# A minibinder against a STAS/SEC14 domain protein

## The target and its site

Our target is a STAS/SEC14 domain-containing protein from Cytophagales, or possibly one domain of it.

Here is its sequence: MQLHVITDSPELFIGHDTDNQWLYVDWKGEHDQESSQAACLLMLESLRAWPCHKILNDNSGITSTTVQLTLWGAWWLNEMRTAGLQYIAWVLPRSLLARQAVETVVHAIDAPRVGTFDDVASAYVWLQQQQPEPQLS

The site takes in a helix, neighboring strands and several loops. Against it we place a 67-residue minibinder.

Here is the starting design: SREEEIEEVIEEAMDLLRFLRRRGRGVNPESMAKAFAGRAEKRLGEEGAREIVREVLRRYREEFEEQ

Predicted complex (target, then binder):
């Protein structure tokens, strides 16, 4: 991937893939509710600055998380959808506990459309195949 | 050409592999090769898909496992 770097910190990387027209987001290390909300706000900011319809959300670098679906999370997803997001390819954590926590959150999502994957390559290929709706701007 | 399309798929897979390794991520080269081969199979056929898997795995071993 050839990325324009938006954010690069110890906890979170966000880059824009101009060829694929999506954001790549790499979550690293331990994330609690506060750090997860901060990361989600950075993703929203990035999507508004670099409009696109797709995010490759890579959680494979998460070592531990206590995140749960909340009303705040529902608000965030609605803001992301309003900003134009239609598809998320969600790469799950490798840790069994973190994976279970993320799967629970993902299962509750009705929109945008989410695919779940064990590796970035499967997520990458699946996301390329999704066709954005032309009626959404 | 068909050979150029196959090479493009192999190169895209290898570029993603290199990117993920630079980020400190563990990679599964067989799974990655199969994902890209699967994307290409309808256009390039089963033989093209097999060539992509074989060549990605060969280049991965040469670049990252043989020193």
């Amino acid at each position: 991937m050839q990325l324009h770097v938006i954010t690069d910190s110890p906890e979170l990387f966000i880059g824009h893939d101009t060829d694929n027209q999506w954001l790549y987001v790499d979550w690293k290390g331990e994330h609690d509710q506060e750090s997860s909300q901060a990361a989600c706000l950075l993703m929203l900011e990035s999507l508004r600055a670099w409009p696109c319809h797709k995010i490759l959300n890579d959680n494979s670098g998460i070592t531990s998380t206590t995140v749960q679906l909340t009303l705040w999370g529902a608000w965030w997803l609605n803001e992301m959808r309003t900003a134009g997001l239609q598809y998320i390819a969600w790469v799950l954590p490798r840790s069994l506990l973190a994976r279970q926590a993320v799967e629970t959150v993902v299962h509750a999502i009705d929109a945008p459309r989410v695919g779940t994957f064990d590796d970035v390559a499967s997520a990458y290929v699946w996301l390329q195949q999704q066709q954005p709706e032309p009626q959404l701007s | 050409s068909r050979e150029e399309e196959i090479e493009e798929v192999i190169e895209e897979a290898m570029d993603l592999l290199r990117f993920l390794r630079r980020r400190g991520r563990g990679v599964n080269p067989e799974s990655m090769a199969k994902a890209f081969a699967g994307r290409a199979e309808k256009r390039l056929g089963e033989e093209g898909a097999r060539e992509i898997v074989r060549e990605v795995l060969r280049r991965y071993r040469e670049e990252f496992e043989e020193q």

Every structure and outcome you will see is a computed prediction, with no assay behind it.

The target's helix presents V120, A121, Y124, V125 and Q128. Nearby are its N-terminal M1, the strand residues L3, F13 and Y24, and the acids D26 and D58. The binder meets this surface with two helices and the loop between them. We compare each mutant with the parent sequence, meaning the best design so far.

## Across the binding face

We begin with E to Q at position 12, in the binder's first helix. Here's the takeaway: predicted binding deteriorates sharply. The binder's E12 packs against the target's Y124 and hydrogen bonds to it and to Q128, whereas glutamine only grazes Q128. The two side chains are nearly the same shape, so the charged carboxylate, a stronger hydrogen bond acceptor, is probably what suits this spot.

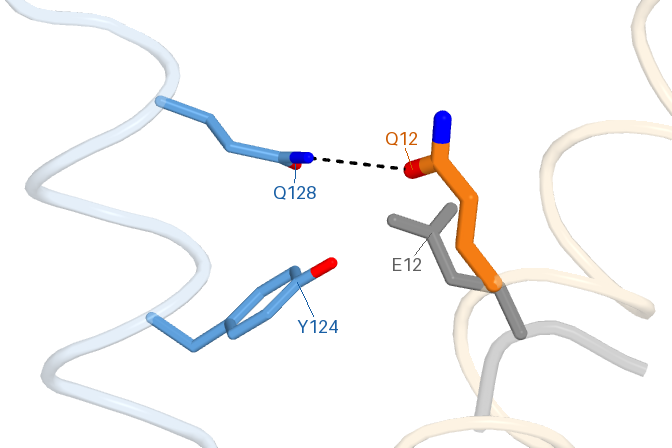
E to Q at position 12 near Y124 and Q128, with the old side chain gray, the new one orange and target residues blue. Here and below, any dashes link polar atoms that lie close in one sampled model; the text counts only contacts that most of the models share.

Next come R to L at position 25, in the loop, and M to I at position 32, in the second helix. Their predicted effect on binding is strongly unfavorable. In the parent sequence, R25 forms a salt bridge with the target's D26, and M32 rests on the target's A121. The mutant cannot be placed on the target with confidence. Leucine cannot make that salt bridge, but this pair alone doesn't tell us which replacement is responsible.

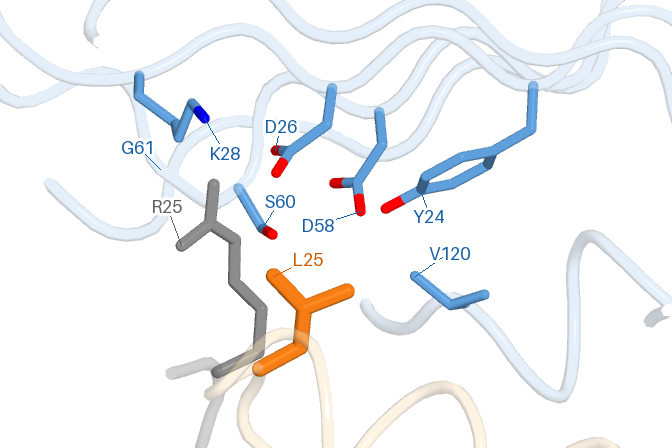
R to L at position 25, with target residues including D26, D58 and S60.

Now take F to Y at position 36, in the second helix. One would expect this mutant to bind far more weakly than the parent sequence. The binder's F36 lies against the target's Y124 and V125, and with tyrosine no reliable binding arrangement emerges. Perhaps the added hydroxyl finds no room or no partner on this nonpolar patch.

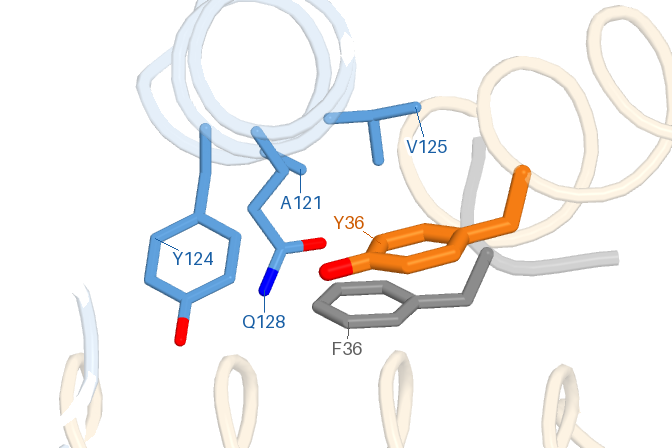
F to Y at position 36, beside the target's Y124 and V125.

We try the same replacement in the first helix, F to Y at position 19. The takeaway is that predicted binding deteriorates. Both rings pack against the target's M1, L3 and Y24, so the contacts don't explain the difference.

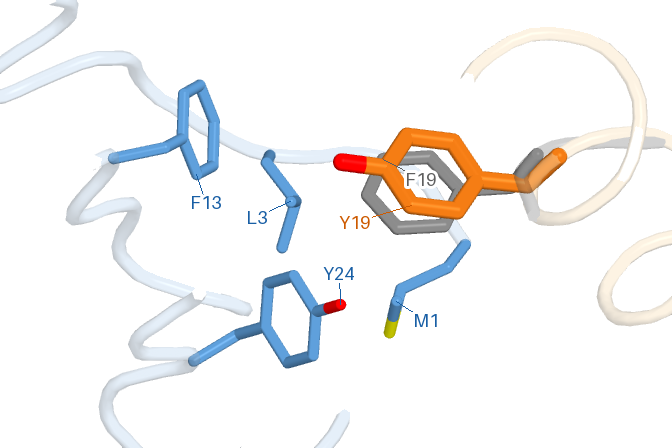
F to Y at position 19, with the target's M1, L3, F13 and Y24.

One helical turn away is L to E at position 16. The computed effect is strongly unfavorable. The binder's L16 nestles among the target's M1, A121 and Y124, and with glutamate the modelled complex becomes uncertain. A likely reason is the cost of stripping water from a charge and setting it among uncharged side chains.

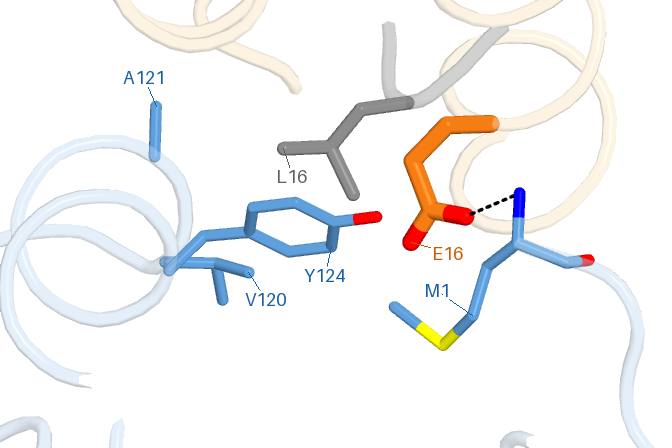
L to E at position 16, with the target's M1, V120, A121 and Y124.

## The loop and the second helix

Back in the loop, we have R to K at position 25. One would expect this mutant to bind more tightly. Arginine has its salt bridge with the target's D26. Lysine keeps that, packs against D26, and adds a salt bridge to D58 and a hydrogen bond to S60. Its compact charged tip seems to fit this acidic cluster well. We carry K25 forward in the new parent sequence.

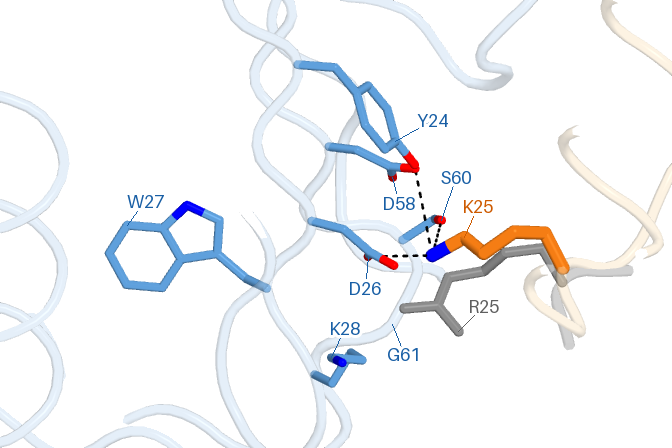
R to K at position 25, with target residues including D26, D58 and S60.

Then we combine M to E at position 32 with F to W at position 36. The takeaway here is that modelled binding deteriorates. Glutamate still touches the target's A121 and hydrogen bonds to its backbone, but sits near the like charge of the target's D119. Tryptophan keeps the packing on Y124 and V125. Elsewhere, the binder's A35 gains contact with the target's S122, while its E12 loses Y124 and its L16 loses M1. Charge repulsion, the bulkier ring or both could be responsible.

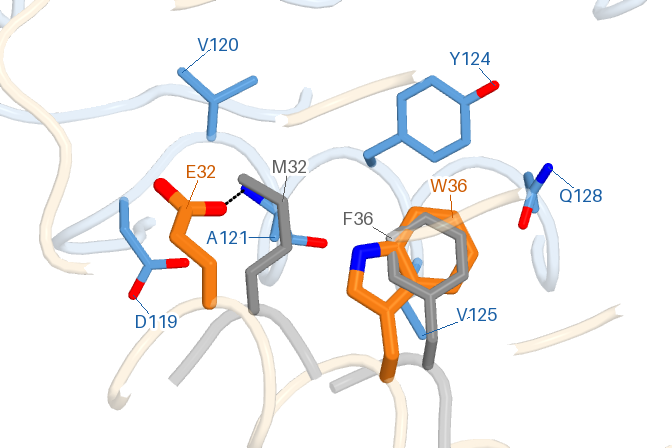
M to E at position 32 and F to W at position 36, near the target's D119, A121, Y124 and V125.

Consider K to L at position 25. The predicted effect on binding is heavily unfavorable. Leucine can reproduce none of lysine's polar bonds to the target's D26, D58 and S60, and we get no trustworthy placement of the binder. This time leucine comes alone, which supports the inference that the cluster needs a positive partner.

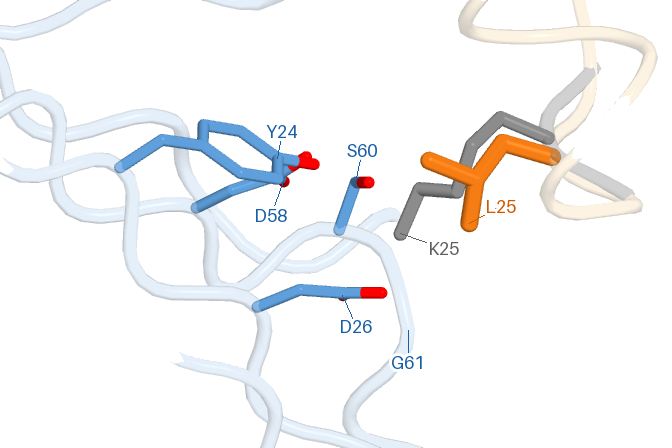
K to L at position 25, facing the target's D26, D58 and S60.

## The first helix and the target's N-terminal region

Now we have D to E at position 15. One would expect this mutant to bind about as tightly as the parent sequence. The binder's D15 hydrogen bonds to the backbone of the target's M1, while the longer glutamate merely brushes that residue. That bond apparently contributes little, and we keep aspartate.

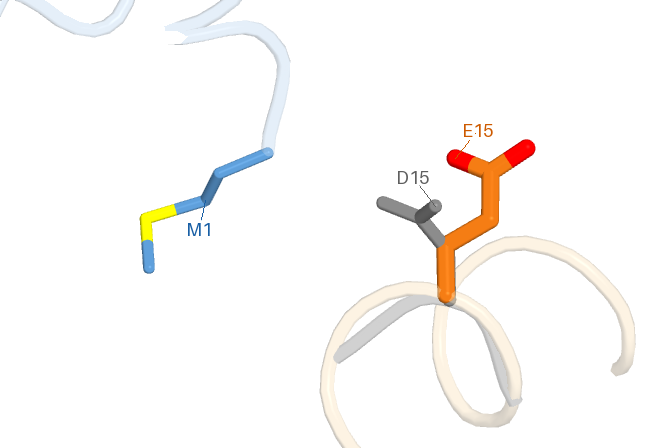
D to E at position 15, beside the target's M1.

Next we pair R to G at position 23 with K to R at position 25. The takeaway: predicted binding deteriorates badly. The binder's R23 packs on the target's F13 and forms a salt bridge with D26, though it also lies near the positive K28. Glycine makes no lasting contact and tends to destabilize helices. Arginine at 25 now reaches the target's D26, D58 and S60, as lysine does, but without packing on D26. So those polar bonds alone may not explain lysine's earlier advantage, and both replacements could contribute to this loss.

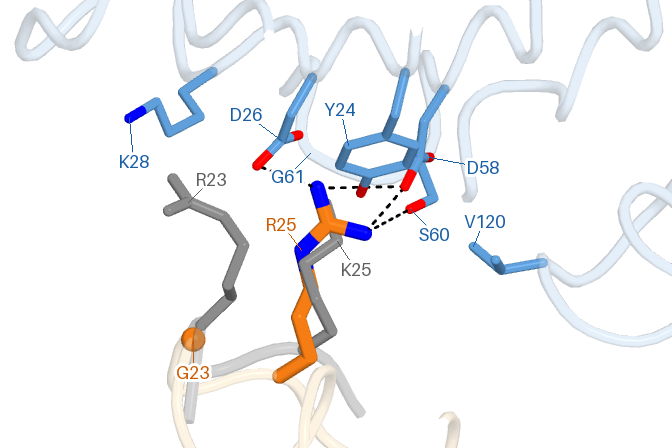
R to G at position 23 and K to R at position 25, with target residues including D26, K28, D58 and S60.

Here is R to Y at position 23. Its computed effect is strongly unfavorable. Tyrosine keeps the contact with the target's F13 and removes the repulsion from K28, but gives up the salt bridge to D26. The binder's R39 also picks up contact with the target's Q129. The lost charge may matter, or a rigid ring may fit poorly where a flexible chain lies well.

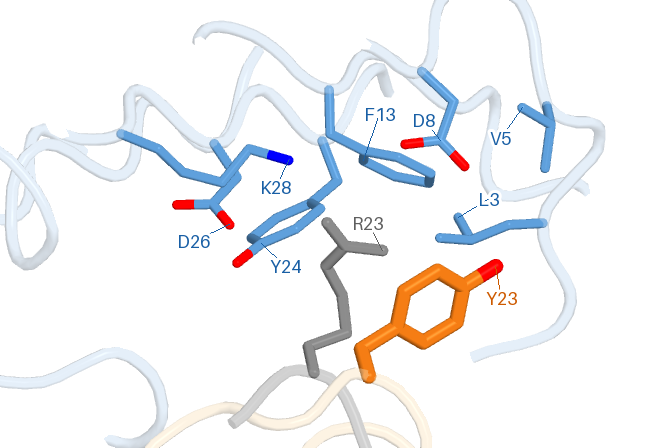
R to Y at position 23, with target residues including F13, D26 and K28.

We turn to L to P at position 16. One would expect much weaker binding than with the parent sequence. In place of leucine's packing on the target's M1, A121 and Y124, we get no dependable model of the complex. Proline is short and has no backbone NH, so it probably both empties this hydrophobic spot and distorts the helix.

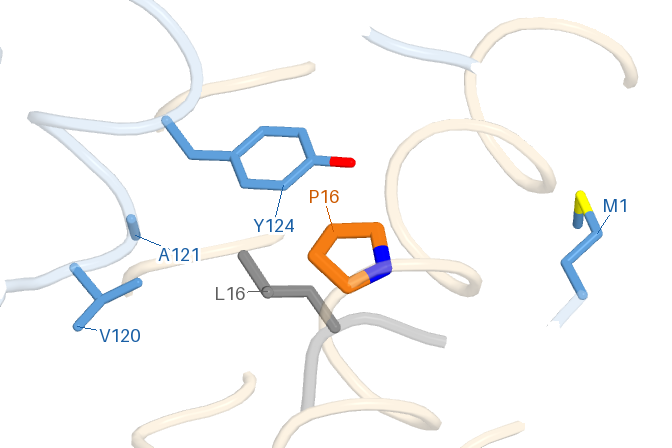
L to P at position 16, with the target's M1, V120, A121 and Y124.

Now take F to Q at position 19. The takeaway is that predicted binding holds roughly steady. Glutamine leaves the target's L3 and Y24, but still packs on M1 and hydrogen bonds to its backbone. The binder's E12 also loses Y124, and its L16 loses A121. The new bond may compensate, or the ring may never have been worth much. The parent sequence stays.

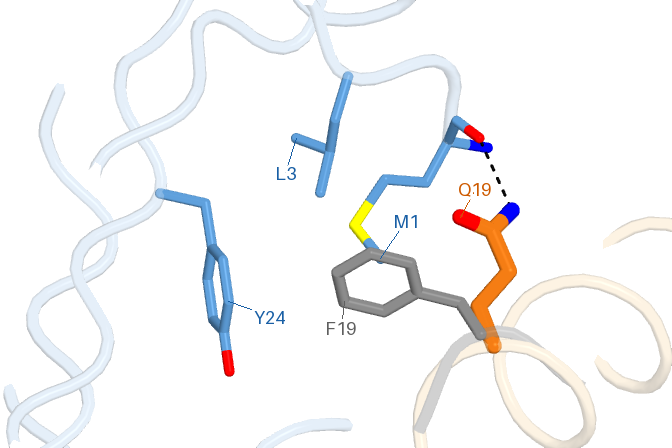
F to Q at position 19, with the target's M1, L3 and Y24.

At the same spot, we try F to V at position 19. The predicted effect on binding is favorable. Valine touches only the target's M1. The binder's E12 stops packing on Y124, its L16 leaves A121, and its D15 comes near the like charge of the target's D19. These contacts don't explain the gain, though a small nonpolar side chain may let the helix settle more comfortably. V19 joins the parent sequence.

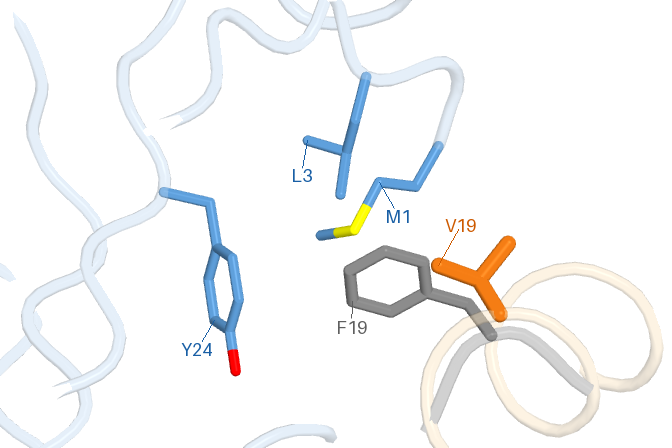
F to V at position 19, with the target's M1, L3 and Y24.

## The target's helix and the nearby strands

In the binder's second helix, we combine E to R at position 30 with M to T at position 32. One would expect this mutant to bind more tightly. Neither residue at 30 makes a steady contact with the target. Threonine rests on the target's A121, as methionine does, and the binder's L16 regains its own contact with A121. A shorter side chain might allow a closer fit, or the charge reversal might suit the acidic target. We can't separate the two, and both go forward.

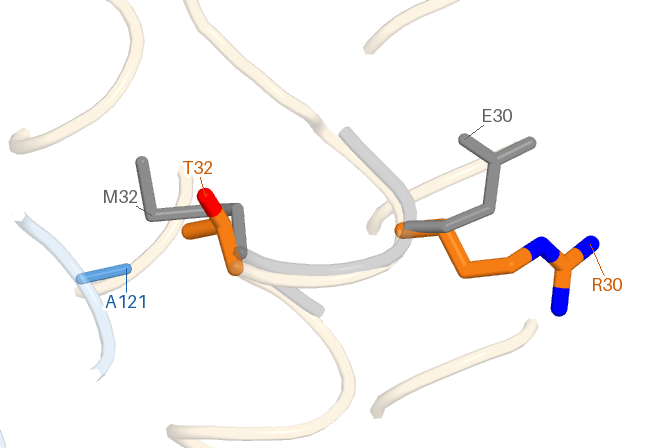
E to R at position 30 and M to T at position 32, with the target's A121.

Next are L to A at position 20 and T to S at position 32. The takeaway: computed binding deteriorates sharply. Alanine loses leucine's hold on the target's V120, and serine hardly reaches A121. The binder's R23 gains packing on Y24 and recovers a salt bridge to D26 that the current parent sequence lacks, while its K25 stops packing on D26. Both replacements remove nonpolar surface from the target's helix, a plausible cause, though their shares are unknown.

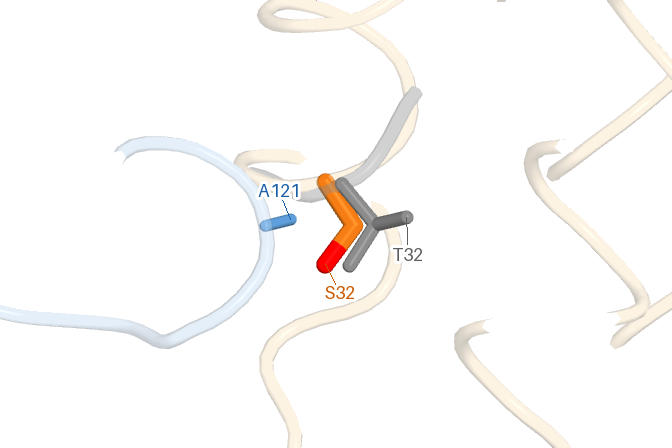
T to S at position 32, beside the target's A121.

Then comes L to Y at position 20. The predicted effect is unfavorable. Tyrosine keeps the target's V120 and reaches M1 and Y24 as well. The binder's A35 gains contact with V125 and its D15 moves away from the target's D19, but its E12 loses the hydrogen bond to Y124. The larger ring may nudge the binder out of position. Notice that touching more of the target need not improve the prediction.

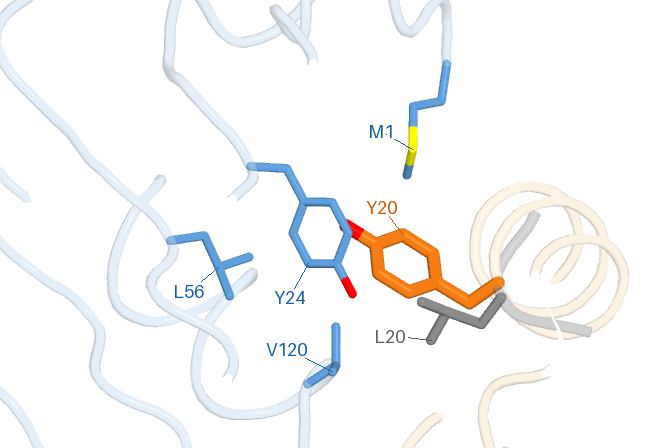
L to Y at position 20, with the target's M1, Y24, L56 and V120.

We also pair R to M at position 23 with F to L at position 36. One would expect about the same binding as with the parent sequence. Methionine keeps the target's F13, adds Y24 and avoids the repulsion from K28. Leucine keeps the target's V125 but loses Y124. The replacements may each be neutral or may cancel, and neither is carried forward. In this pairing, at least, position 23 can do without a charge.

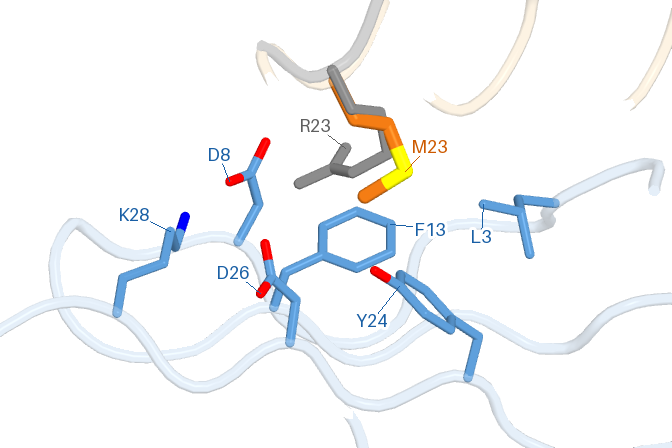
R to M at position 23, with target residues including F13, Y24, D26 and K28.

## What the target wants

The best design overall carries F to V at position 19, R to K at position 25, E to R at position 30 and M to T at position 32. Its interface is modelled with confidence, and it is predicted to bind far better than the starting design.

Here is its sequence: SREEEIEEVIEEAMDLLRVLRRRGKGVNPRSTAKAFAGRAEKRLGEEGAREIVREVLRRYREEFEEQ

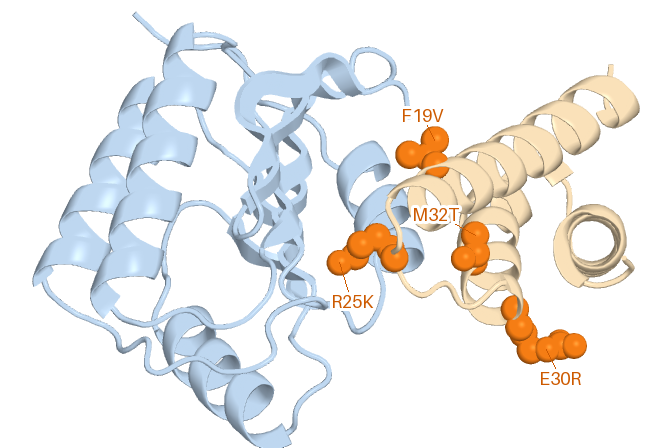
The whole final complex, with the target pale blue, the binder pale orange and the side chains that differ from the start as orange spheres.

The predictions favor a nonpolar center with well-placed charges around it. In the center, the binder wants leucine at 16 against the target's M1, A121 and Y124, and leucine at 20 against V120. Phenylalanine at 36 covers the target's Y124 and V125, with leucine tolerated in one pairing. Small, branched side chains do well nearby: valine at 19 on the target's M1, and threonine at 32 on A121, although threonine's gain is shared with arginine at 30.

Around that center, the predictions favor glutamate at 12 for the target's Y124 and Q128, and a positive charge at 25, preferably lysine, for D26, D58 and S60. Position 23 seems to want a long, flexible side chain against the target's F13.

They argue against neutralizing 12 or 25, putting glutamate or proline at 16, and placing tyrosine at 19, 20, 23 or 36. On the weaker evidence of paired replacements, also avoid glycine at 23, an acid at 32 together with tryptophan at 36, and trimming 20 and 32 to alanine and serine.